Changes to a nanobody against a Burkholderiales nucleotidyltransferase domain-containing protein

Target sequence, possibly a single domain of the protein: MGRSDLDVTLILTREPTLQDNQAIESVRLSLESRHPEVTKVDFDVGYLADVHAPENLCKWGFWLKHHCRCVYGNDLSNQFALFKPSRLIARAVNGDFPDVLAAYAQSIEAEKNDILTERLKRGASRKLIRATNVLRLVDALSWPESLEEHVDHFLVIYPEMQPQIAFFLCQQQVSDSDQGDFVEWLRFFSAWMQRQI

Starting nanobody, numbered sequentially along the chain: QVQLQESGGGLVQAGGSLRLSCAVSGITVSSAYMYWYRQAPGKQRELVAIITKKGKTTYADSAKGRFTISRDNTKNTVYLQMDNLKPEDTAVYYCNALYKPEAYWGQGTQVTVSS

This is the structural model for those sequences.
Amino acid sequence: MGRSDLDVTLILTREPTLQDNQAIESVRLSLESRHPEVTKVDFDVGYLADVHAPENLCKWGFWLKHHCRCVYGNDLSNQFALFKPSRLIARAVNGDFPDVLAAYAQSIEAEKNDILTERLKRGASRKLIRATNVLRLVDALSWPESLEEHVDHFLVIYPEMQPQIAFFLCQQQVSDSDQGDFVEWLRFFSAWMQRQI
Amino acid sequence: QVQLQESGGGLVQAGGSLRLSCAVSGITVSSAYMYWYRQAPGKQRELVAIITKKGKTTYADSAKGRFTISRDNTKNTVYLQMDNLKPEDTAVYYCNALYKPEAYWGQGTQVTVSS
Repeated sequence: MGRSDLDVTLILTREPTLQDNQAIESVRLSLESRHPEVTKVDFDVGYLADVHAPENLCKWGFWLKHHCRCVYGNDLSNQFALFKPSRLIARAVNGDFPDVLAAYAQSIEAEKNDILTERLKRGASRKLIRATNVLRLVDALSWPESLEEHVDHFLVIYPEMQPQIAFFLCQQQVSDSDQGDFVEWLRFFSAWMQRQI
Repeated sequence: QVQLQESGGGLVQAGGSLRLSCAVSGITVSSAYMYWYRQAPGKQRELVAIITKKGKTTYADSAKGRFTISRDNTKNTVYLQMDNLKPEDTAVYYCNALYKPEAYWGQGTQVTVSS
């Protein structure tokens, strides 16, 4: 029955103690047991000083302004102006793509179970497609919301890469398990993206 | 050197059929992922159909049920059978091969569907 996750952001007034973390985990488990309609409950826990830290603006500020709806307490998102889509935000969100995609490539190479291999290929493909946003035009005004929008934005800049990115987009539907081709092409595309930065 | 040459385009009335061919040299069609794309004037090039190295096929929603991609390994040729054509299918159709992460394109063949 559980077909979706429930993600909840909790901003405490102070840094959580060990006892606070234990209480939060107890509540999380209780909610999971009482609500079979969700696959799992995830808490993203922060505290006011961390949320207000300037180094966390592209992380906590962006998250609270654009990905959360306040359901209890003071709405902290009101403290942040709307974030313009920018290369700075794109790199904060997806700039880790070289390491993440390399880890996917290694996991796919090591995996013996076909079902798990296909899940890894789909995850790697989604990460790669979203990571192309690090190559966005400096003055781009929008943030892609779907894989298809990511591909469309990417292809405006790099139309010559259409077959390569289409290969990864199609991994969501086509179960063709040539694992060696997938890993080689994942590494190639990651390296290509790094050279464009 | 890999080369792709499309043929079979032309003018056809709505509801009609065409069969596009893509003759391939320099690689075997079964060693590549083969694609058909199309581009209407003023629009982005869009994917129409894929045939994988193992022969599995996938279609864009606009093509499902009307178009069929296939290949003939002895002729080293990929086909796109287009049935029940509509004016919105009017475009230049391109064959594409993705082989050892390089992409190779044909020159395109014009398909025009009159109402």

The structures and the effects on binding described here all come from computer prediction, not from measurement.

Trial 1 changes the nanobody's Leu98 to Phe in CDR3, and predicted binding is weaker. Leucine lies against the target's Pro163, Gln164, Phe167 and Trp185, a largely nonpolar patch on two helices. The variant has no reliable modelled pose, so its contacts are unknown, but a rigid ring may fit this space less well. Leu98 stays.

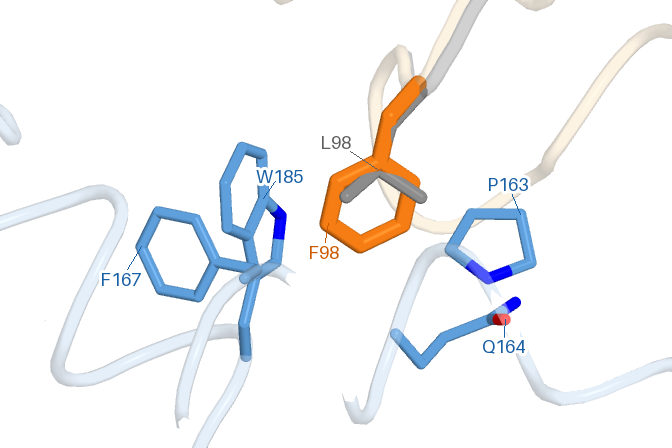
Leu98 to Phe beside the target's Pro163, Gln164, Phe167 and Trp185, with the old side chain gray, the new one orange and target residues blue. In every panel, a dashed line is a polar contact in that particular model; only those that persist from model to model count as bonds in the text.

Trial 2 changes Asn96 to Gln, also in CDR3, which is expected to hurt a great deal. Asparagine rests on the target's Pro163, whereas the glutamine variant cannot be placed with confidence. The amide is the same, so the extra carbon may be more than the space allows. Asn96 stays.

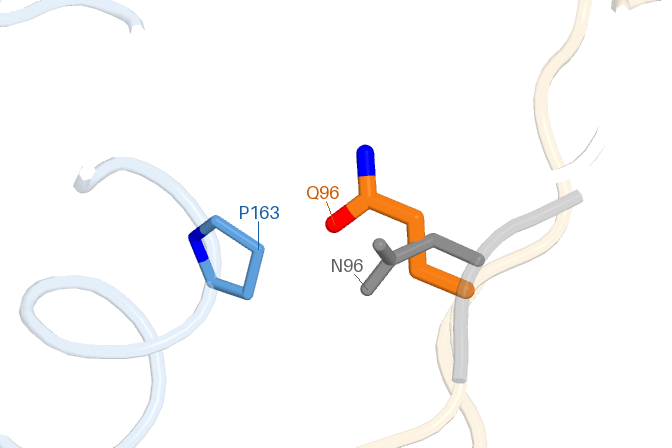
Asn96 to Gln beside the target's Pro163.

In trial 3, Leu98 to Ala makes predicted binding much weaker. No dependable pose emerges. A lone methyl group probably cannot span the target surface that leucine covers from Pro163 to Trp185, and the change is dropped.

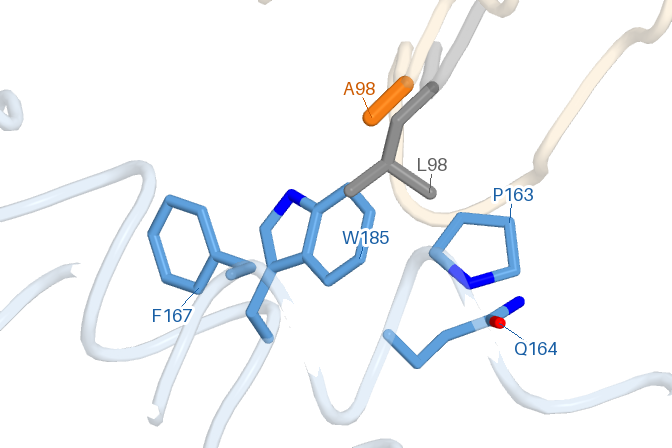
Leu98 to Ala near the target's Pro163, Gln164, Phe167 and Trp185.

Trial 4 changes Leu98 to Val, and predicted binding is again much weaker, with the pose uncertain. Valine is nonpolar like leucine, but it is shorter and branches closer to the backbone. Reaching the target's Phe167 and Trp185 seems to take the right length and shape as well as greasiness, so leucine remains.

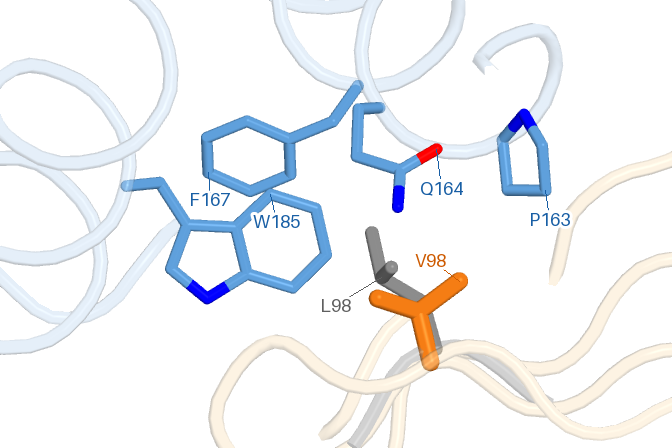
Leu98 to Val near the target's Pro163, Gln164, Phe167 and Trp185.

Trial 5 changes Thr52 to Tyr in CDR2, and predicted binding is stronger. Threonine touches the target's Asp176 and hydrogen bonds to it. Tyrosine gives up that bond but lies along more of the target loop, across Ser175, Asp176 and Ser177. The nanobody's Tyr33 also gains contact with the target's Ser177, plus hydrogen bonds to the Asp178 backbone and to Asp181. The benefit may come from both the wider coverage and this better-seated neighbor. The Tyr52 variant becomes the best design so far.

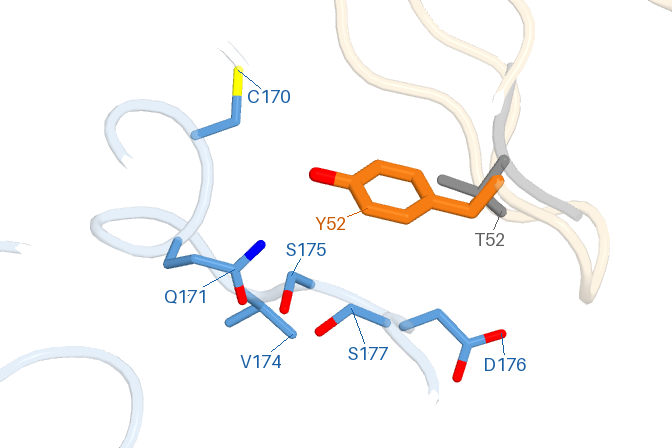
Thr52 to Tyr among the target's Cys170, Gln171 and Val174 to Ser177.

Trial 6 repeats Leu98 to Phe, now with Tyr52 present, and the change is expected to hurt. The ring keeps leucine's contacts with the target's Gln164, Phe167 and Trp185 but loses Pro163. The backbone of the nanobody's Pro101 also loses its hydrogen bond to the target's Gln164, while framework Arg45 gains contact with the target's Gln162. The larger side chain appears to nudge CDR3 out of place, and it is not kept.

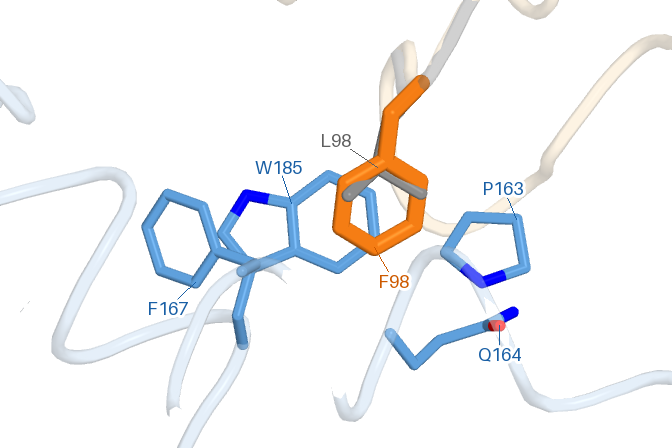
Leu98 to Phe in the Tyr52 design, with the target's Pro163, Gln164, Phe167 and Trp185.

Trial 7, Leu98 to Arg, gives much weaker predicted binding. The variant has no trustworthy pose. Arginine would bring a long, charged side chain into the patch around the target's Phe167 and Trp185, where shedding its water is probably costly. Leucine is retained.

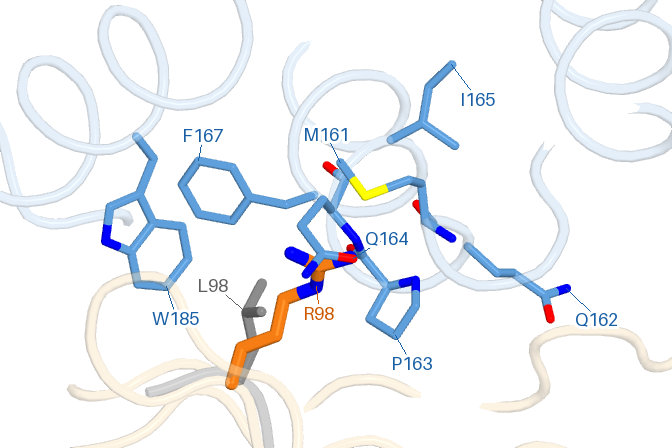
Leu98 to Arg, laid onto the earlier design's pose, with the target's Met161 to Ile165, Phe167 and Trp185.

Trial 8 changes Tyr35 to Phe in CDR1, and predicted binding is weaker. In the best design so far, this tyrosine hydrogen bonds to the backbone of the target's Pro163. Phenylalanine lacks the hydroxyl and only grazes that proline, which suggests that the polar tip is what makes the ring useful here. Tyr35 stays.

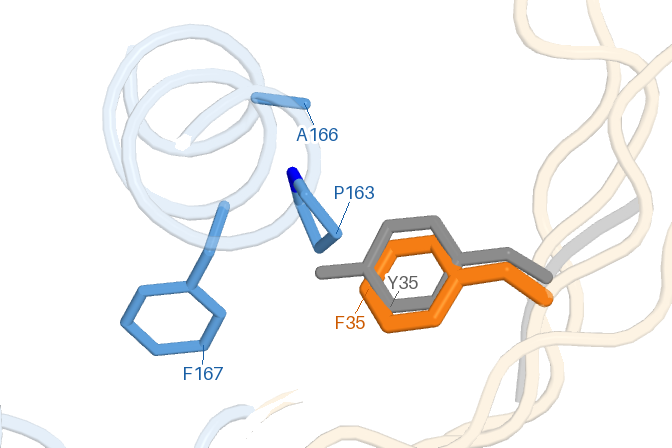
Tyr35 to Phe near the target's Pro163, Ala166 and Phe167.

Trial 9 changes Tyr33 to Phe, also in CDR1, and is expected to hurt severely. Tyr33 sits against the target's Phe167, Ser177, Asp181 and Trp185, and hydrogen bonds to Asp181 and the Asp178 backbone. Without the hydroxyl, no convincing pose is found. That one group likely anchors the ring between the target's aromatic patch and its acidic edge, so tyrosine stays.

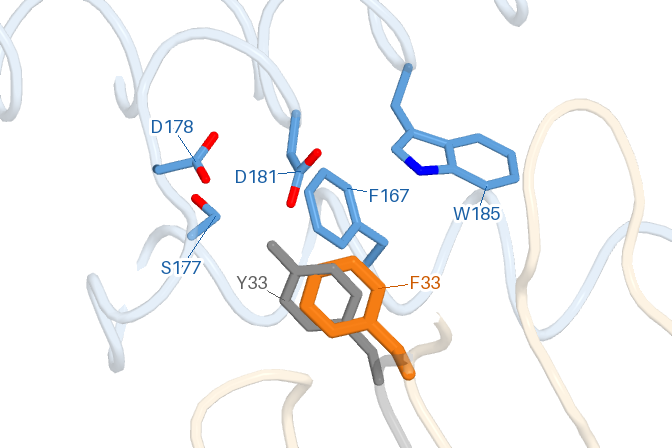
Tyr33 to Phe among the target's Phe167, Ser177, Asp178, Asp181 and Trp185.

In trial 10, Tyr52 to Glu leaves predicted binding about the same. In place of the ring's packing along the target loop, glutamate hydrogen bonds to Ser175 and to the backbone of Asp176 and Ser177. It also puts a negative charge near the target's Asp176, and repulsion may offset some of the new bonding. The loop evidently accepts more than one kind of contact, but with no clear gain Tyr52 is kept.

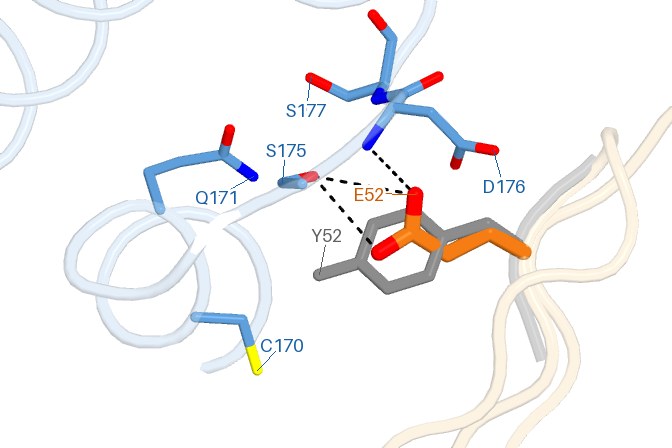
Tyr52 to Glu near the target's Cys170, Gln171, Ser175, Asp176 and Ser177.

Trial 11 changes Pro101 to Tyr in CDR3, and predicted binding is much stronger. Proline touches the target's Trp185 and Phe188, and its backbone hydrogen bonds to Gln164. Tyrosine preserves all of this, adds packing against Gln164 and forms a hydrogen bond to the backbone of Phe189. A large ring with a polar tip seems well matched to this aromatic stretch of helix. The design carrying Tyr52 and Tyr101 is now the best design so far.

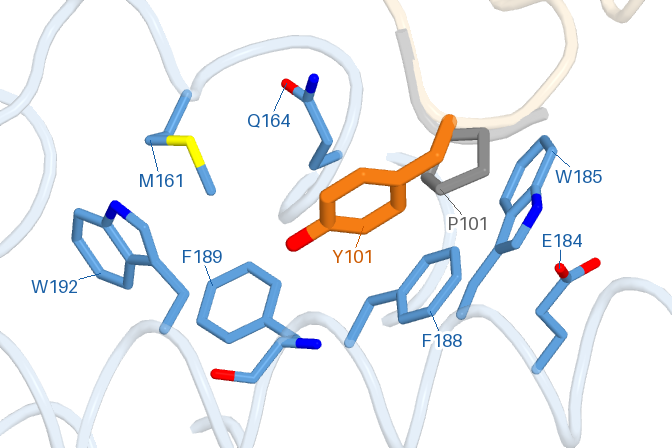
Pro101 to Tyr among the target's Met161, Gln164, Glu184, Trp185, Phe188, Phe189 and Trp192.

Trial 12 changes Leu98 to Ser, and predicted binding is far weaker. Leucine here contacts the target's Pro163, Gln164 and Trp185, while the serine variant's placement is unresolved. A small polar side chain presumably leaves that surface uncovered, even with Tyr101 nearby. Leu98 remains.

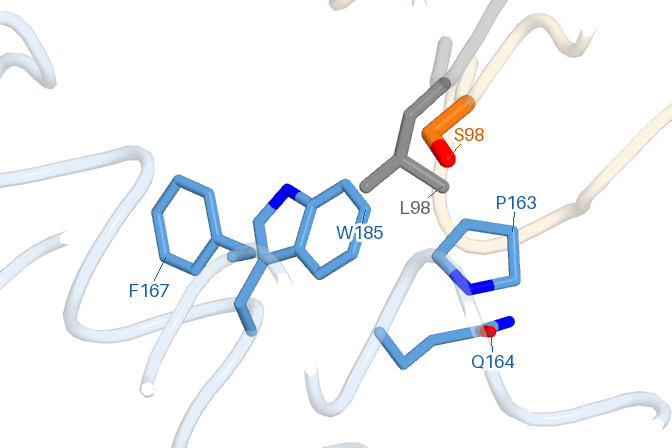
Leu98 to Ser near the target's Pro163, Gln164, Phe167 and Trp185.

Trial 13, Tyr101 to Leu, is expected to hurt. Leucine still meets the target's Trp185 and Phe188 and picks up Glu184, but the contact with Gln164 and the hydrogen bonds to Gln164 and Phe189 disappear. Nonpolar bulk appears to supply only part of what tyrosine offers, and Tyr101 is kept.

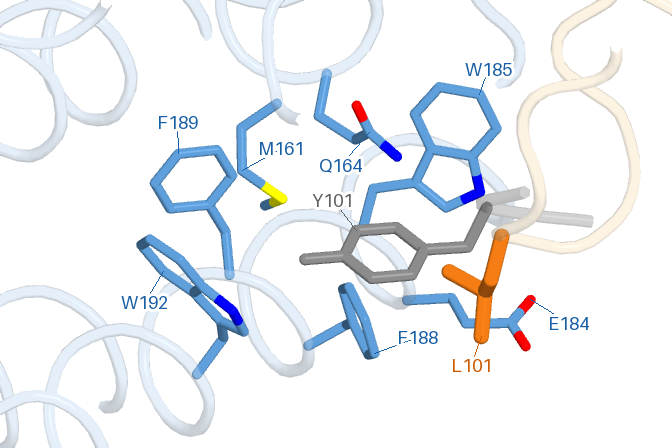
Tyr101 to Leu among the target's Met161, Gln164, Glu184, Trp185, Phe188, Phe189 and Trp192.

With Tyr52 to Asn in trial 14, predicted binding is much weaker. Tyrosine's contact along three target loop residues gives way to a hydrogen bond to the Asp176 backbone. The nanobody's Tyr33 also stops packing against the target's Asp181, and its Lys54 leaves the target's Asp176. Asparagine, like the original threonine, may be too short to engage the length of the loop as tyrosine and glutamate do. Tyr52 stays.

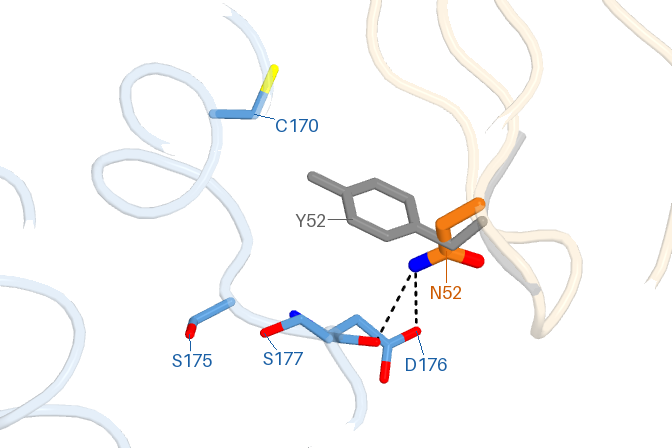
Tyr52 to Asn near the target's Cys170, Ser175, Asp176 and Ser177.

Trial 15 changes Tyr35 to Asn, and predicted binding is weaker. The hydrogen bond to the target's Pro163 backbone is lost, and asparagine makes no lasting contact with the target. Elsewhere, the nanobody's Tyr33 loses its bond to the Asp178 backbone and Tyr52 leaves Ser177, while Tyr101 trades packing on the target's Gln164 for packing and a hydrogen bond with Glu184. Taken with the phenylalanine result, this suggests that position 35 needs both reach and a polar tip. The change is dropped.

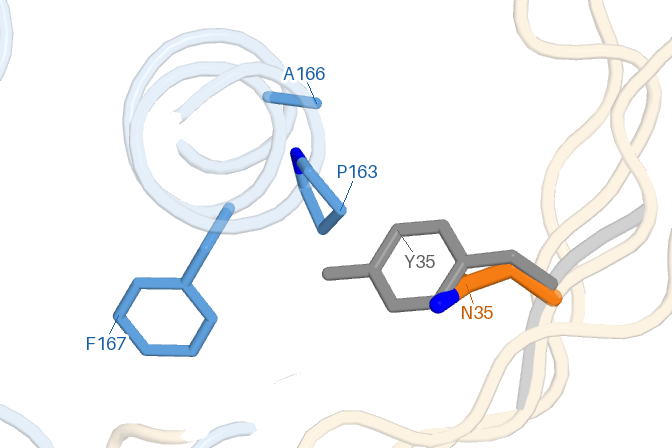
Tyr35 to Asn near the target's Pro163, Ala166 and Phe167.

Trial 16 changes Tyr33 to His and is expected to hurt greatly. Histidine still touches the target's Phe167 and hydrogen bonds to Asp181, but it loses the packing on Ser177, Asp181 and Trp185 and the bond to the Asp178 backbone. The nanobody's Tyr52 shifts from Asp176 and Ser177 toward Phe167, and Lys54 also loses Asp176. The smaller ring seems unable to bridge helix and loop, which may loosen CDR2 as well. Tyr33 is retained.

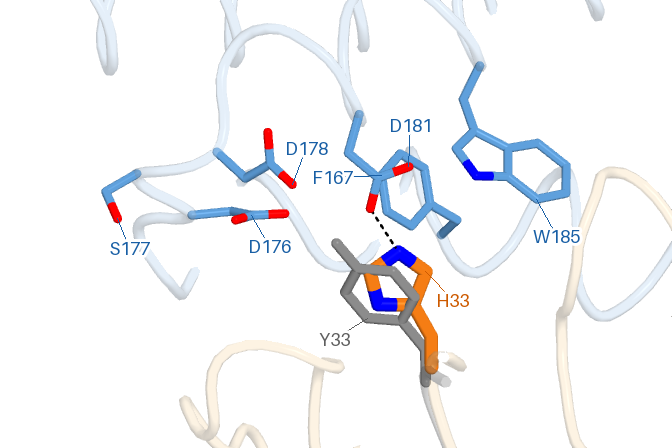
Tyr33 to His among the target's Phe167, Asp176, Ser177, Asp178, Asp181 and Trp185.

In trial 17, Ile50 to Met in CDR2 makes predicted binding stronger. Both side chains rest on the target's Cys170, so the direct contact does not explain the gain. The differences lie nearby: the nanobody's Tyr35 gains a hydrogen bond to the target's Phe167 backbone, and Tyr52 now touches the target's Val174 and bonds to its backbone. Flexible, unbranched methionine may let these neighbors settle more closely. Met50 joins Tyr52 and Tyr101 in the best design so far.

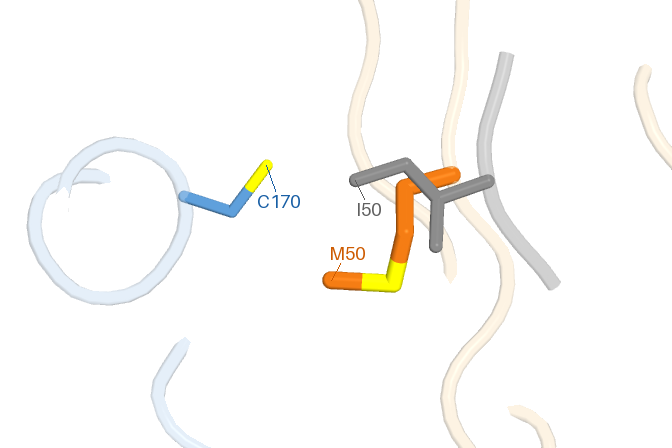
Ile50 to Met beside the target's Cys170.

Trial 18 changes Lys53 to Arg in CDR2, and predicted binding is much weaker. Lysine forms salt bridges with the target's Asp178 and Asp181. Arginine keeps only the one to Asp181, and the nanobody's Tyr33 loses contact with the target's Ser177. The charge is unchanged, so lysine's compact tip probably fits between the two aspartates better than arginine's broad, flat one. Lys53 stays.

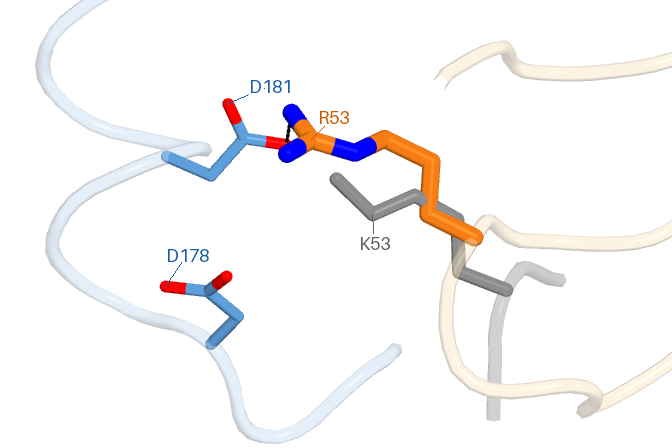
Lys53 to Arg beside the target's Asp178 and Asp181.

The best design overall carries Ile50 to Met, Thr52 to Tyr and Pro101 to Tyr. Its predicted binding is much stronger than that of the starting nanobody, and its interface is modelled with confidence.

Its sequence is: QVQLQESGGGLVQAGGSLRLSCAVSGITVSSAYMYWYRQAPGKQRELVAMIYKKGKTTYADSAKGRFTISRDNTKNTVYLQMDNLKPEDTAVYYCNALYKYEAYWGQGTQVTVSS

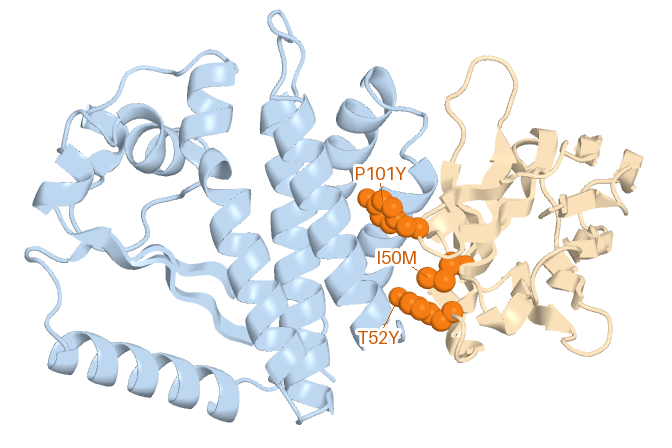
The whole final complex, with the target pale blue, the nanobody pale orange and the side chains that differ from the start as orange spheres.

Against the target's helical patch of Pro163, Gln164, Phe167, Trp185 and Phe188, the predictions favor closely fitted side chains in CDR3. Leucine is preferred at nanobody position 98 over every smaller, larger, polar or charged replacement tried, and asparagine at 96 over the longer glutamine. Tyrosine at 101 covers the target's aromatics and reaches the Phe189 backbone. In CDR1, the predictions favor tyrosine at both 33 and 35, apparently for a hydroxyl held far enough out to meet the target's Asp181 and backbone.

Along the target's Cys170 and the loop and acidic edge from Val174 to Asp181, the predictions favor methionine at nanobody position 50, a long side chain such as tyrosine or glutamate at 52, and lysine at 53 to pair with both aspartates. They argue against shortening residue 52, removing the CDR1 hydroxyls or assuming that a similar residue will do, since Leu98 to Val, Asn96 to Gln, Tyr33 to Phe and Lys53 to Arg are all expected to hurt badly.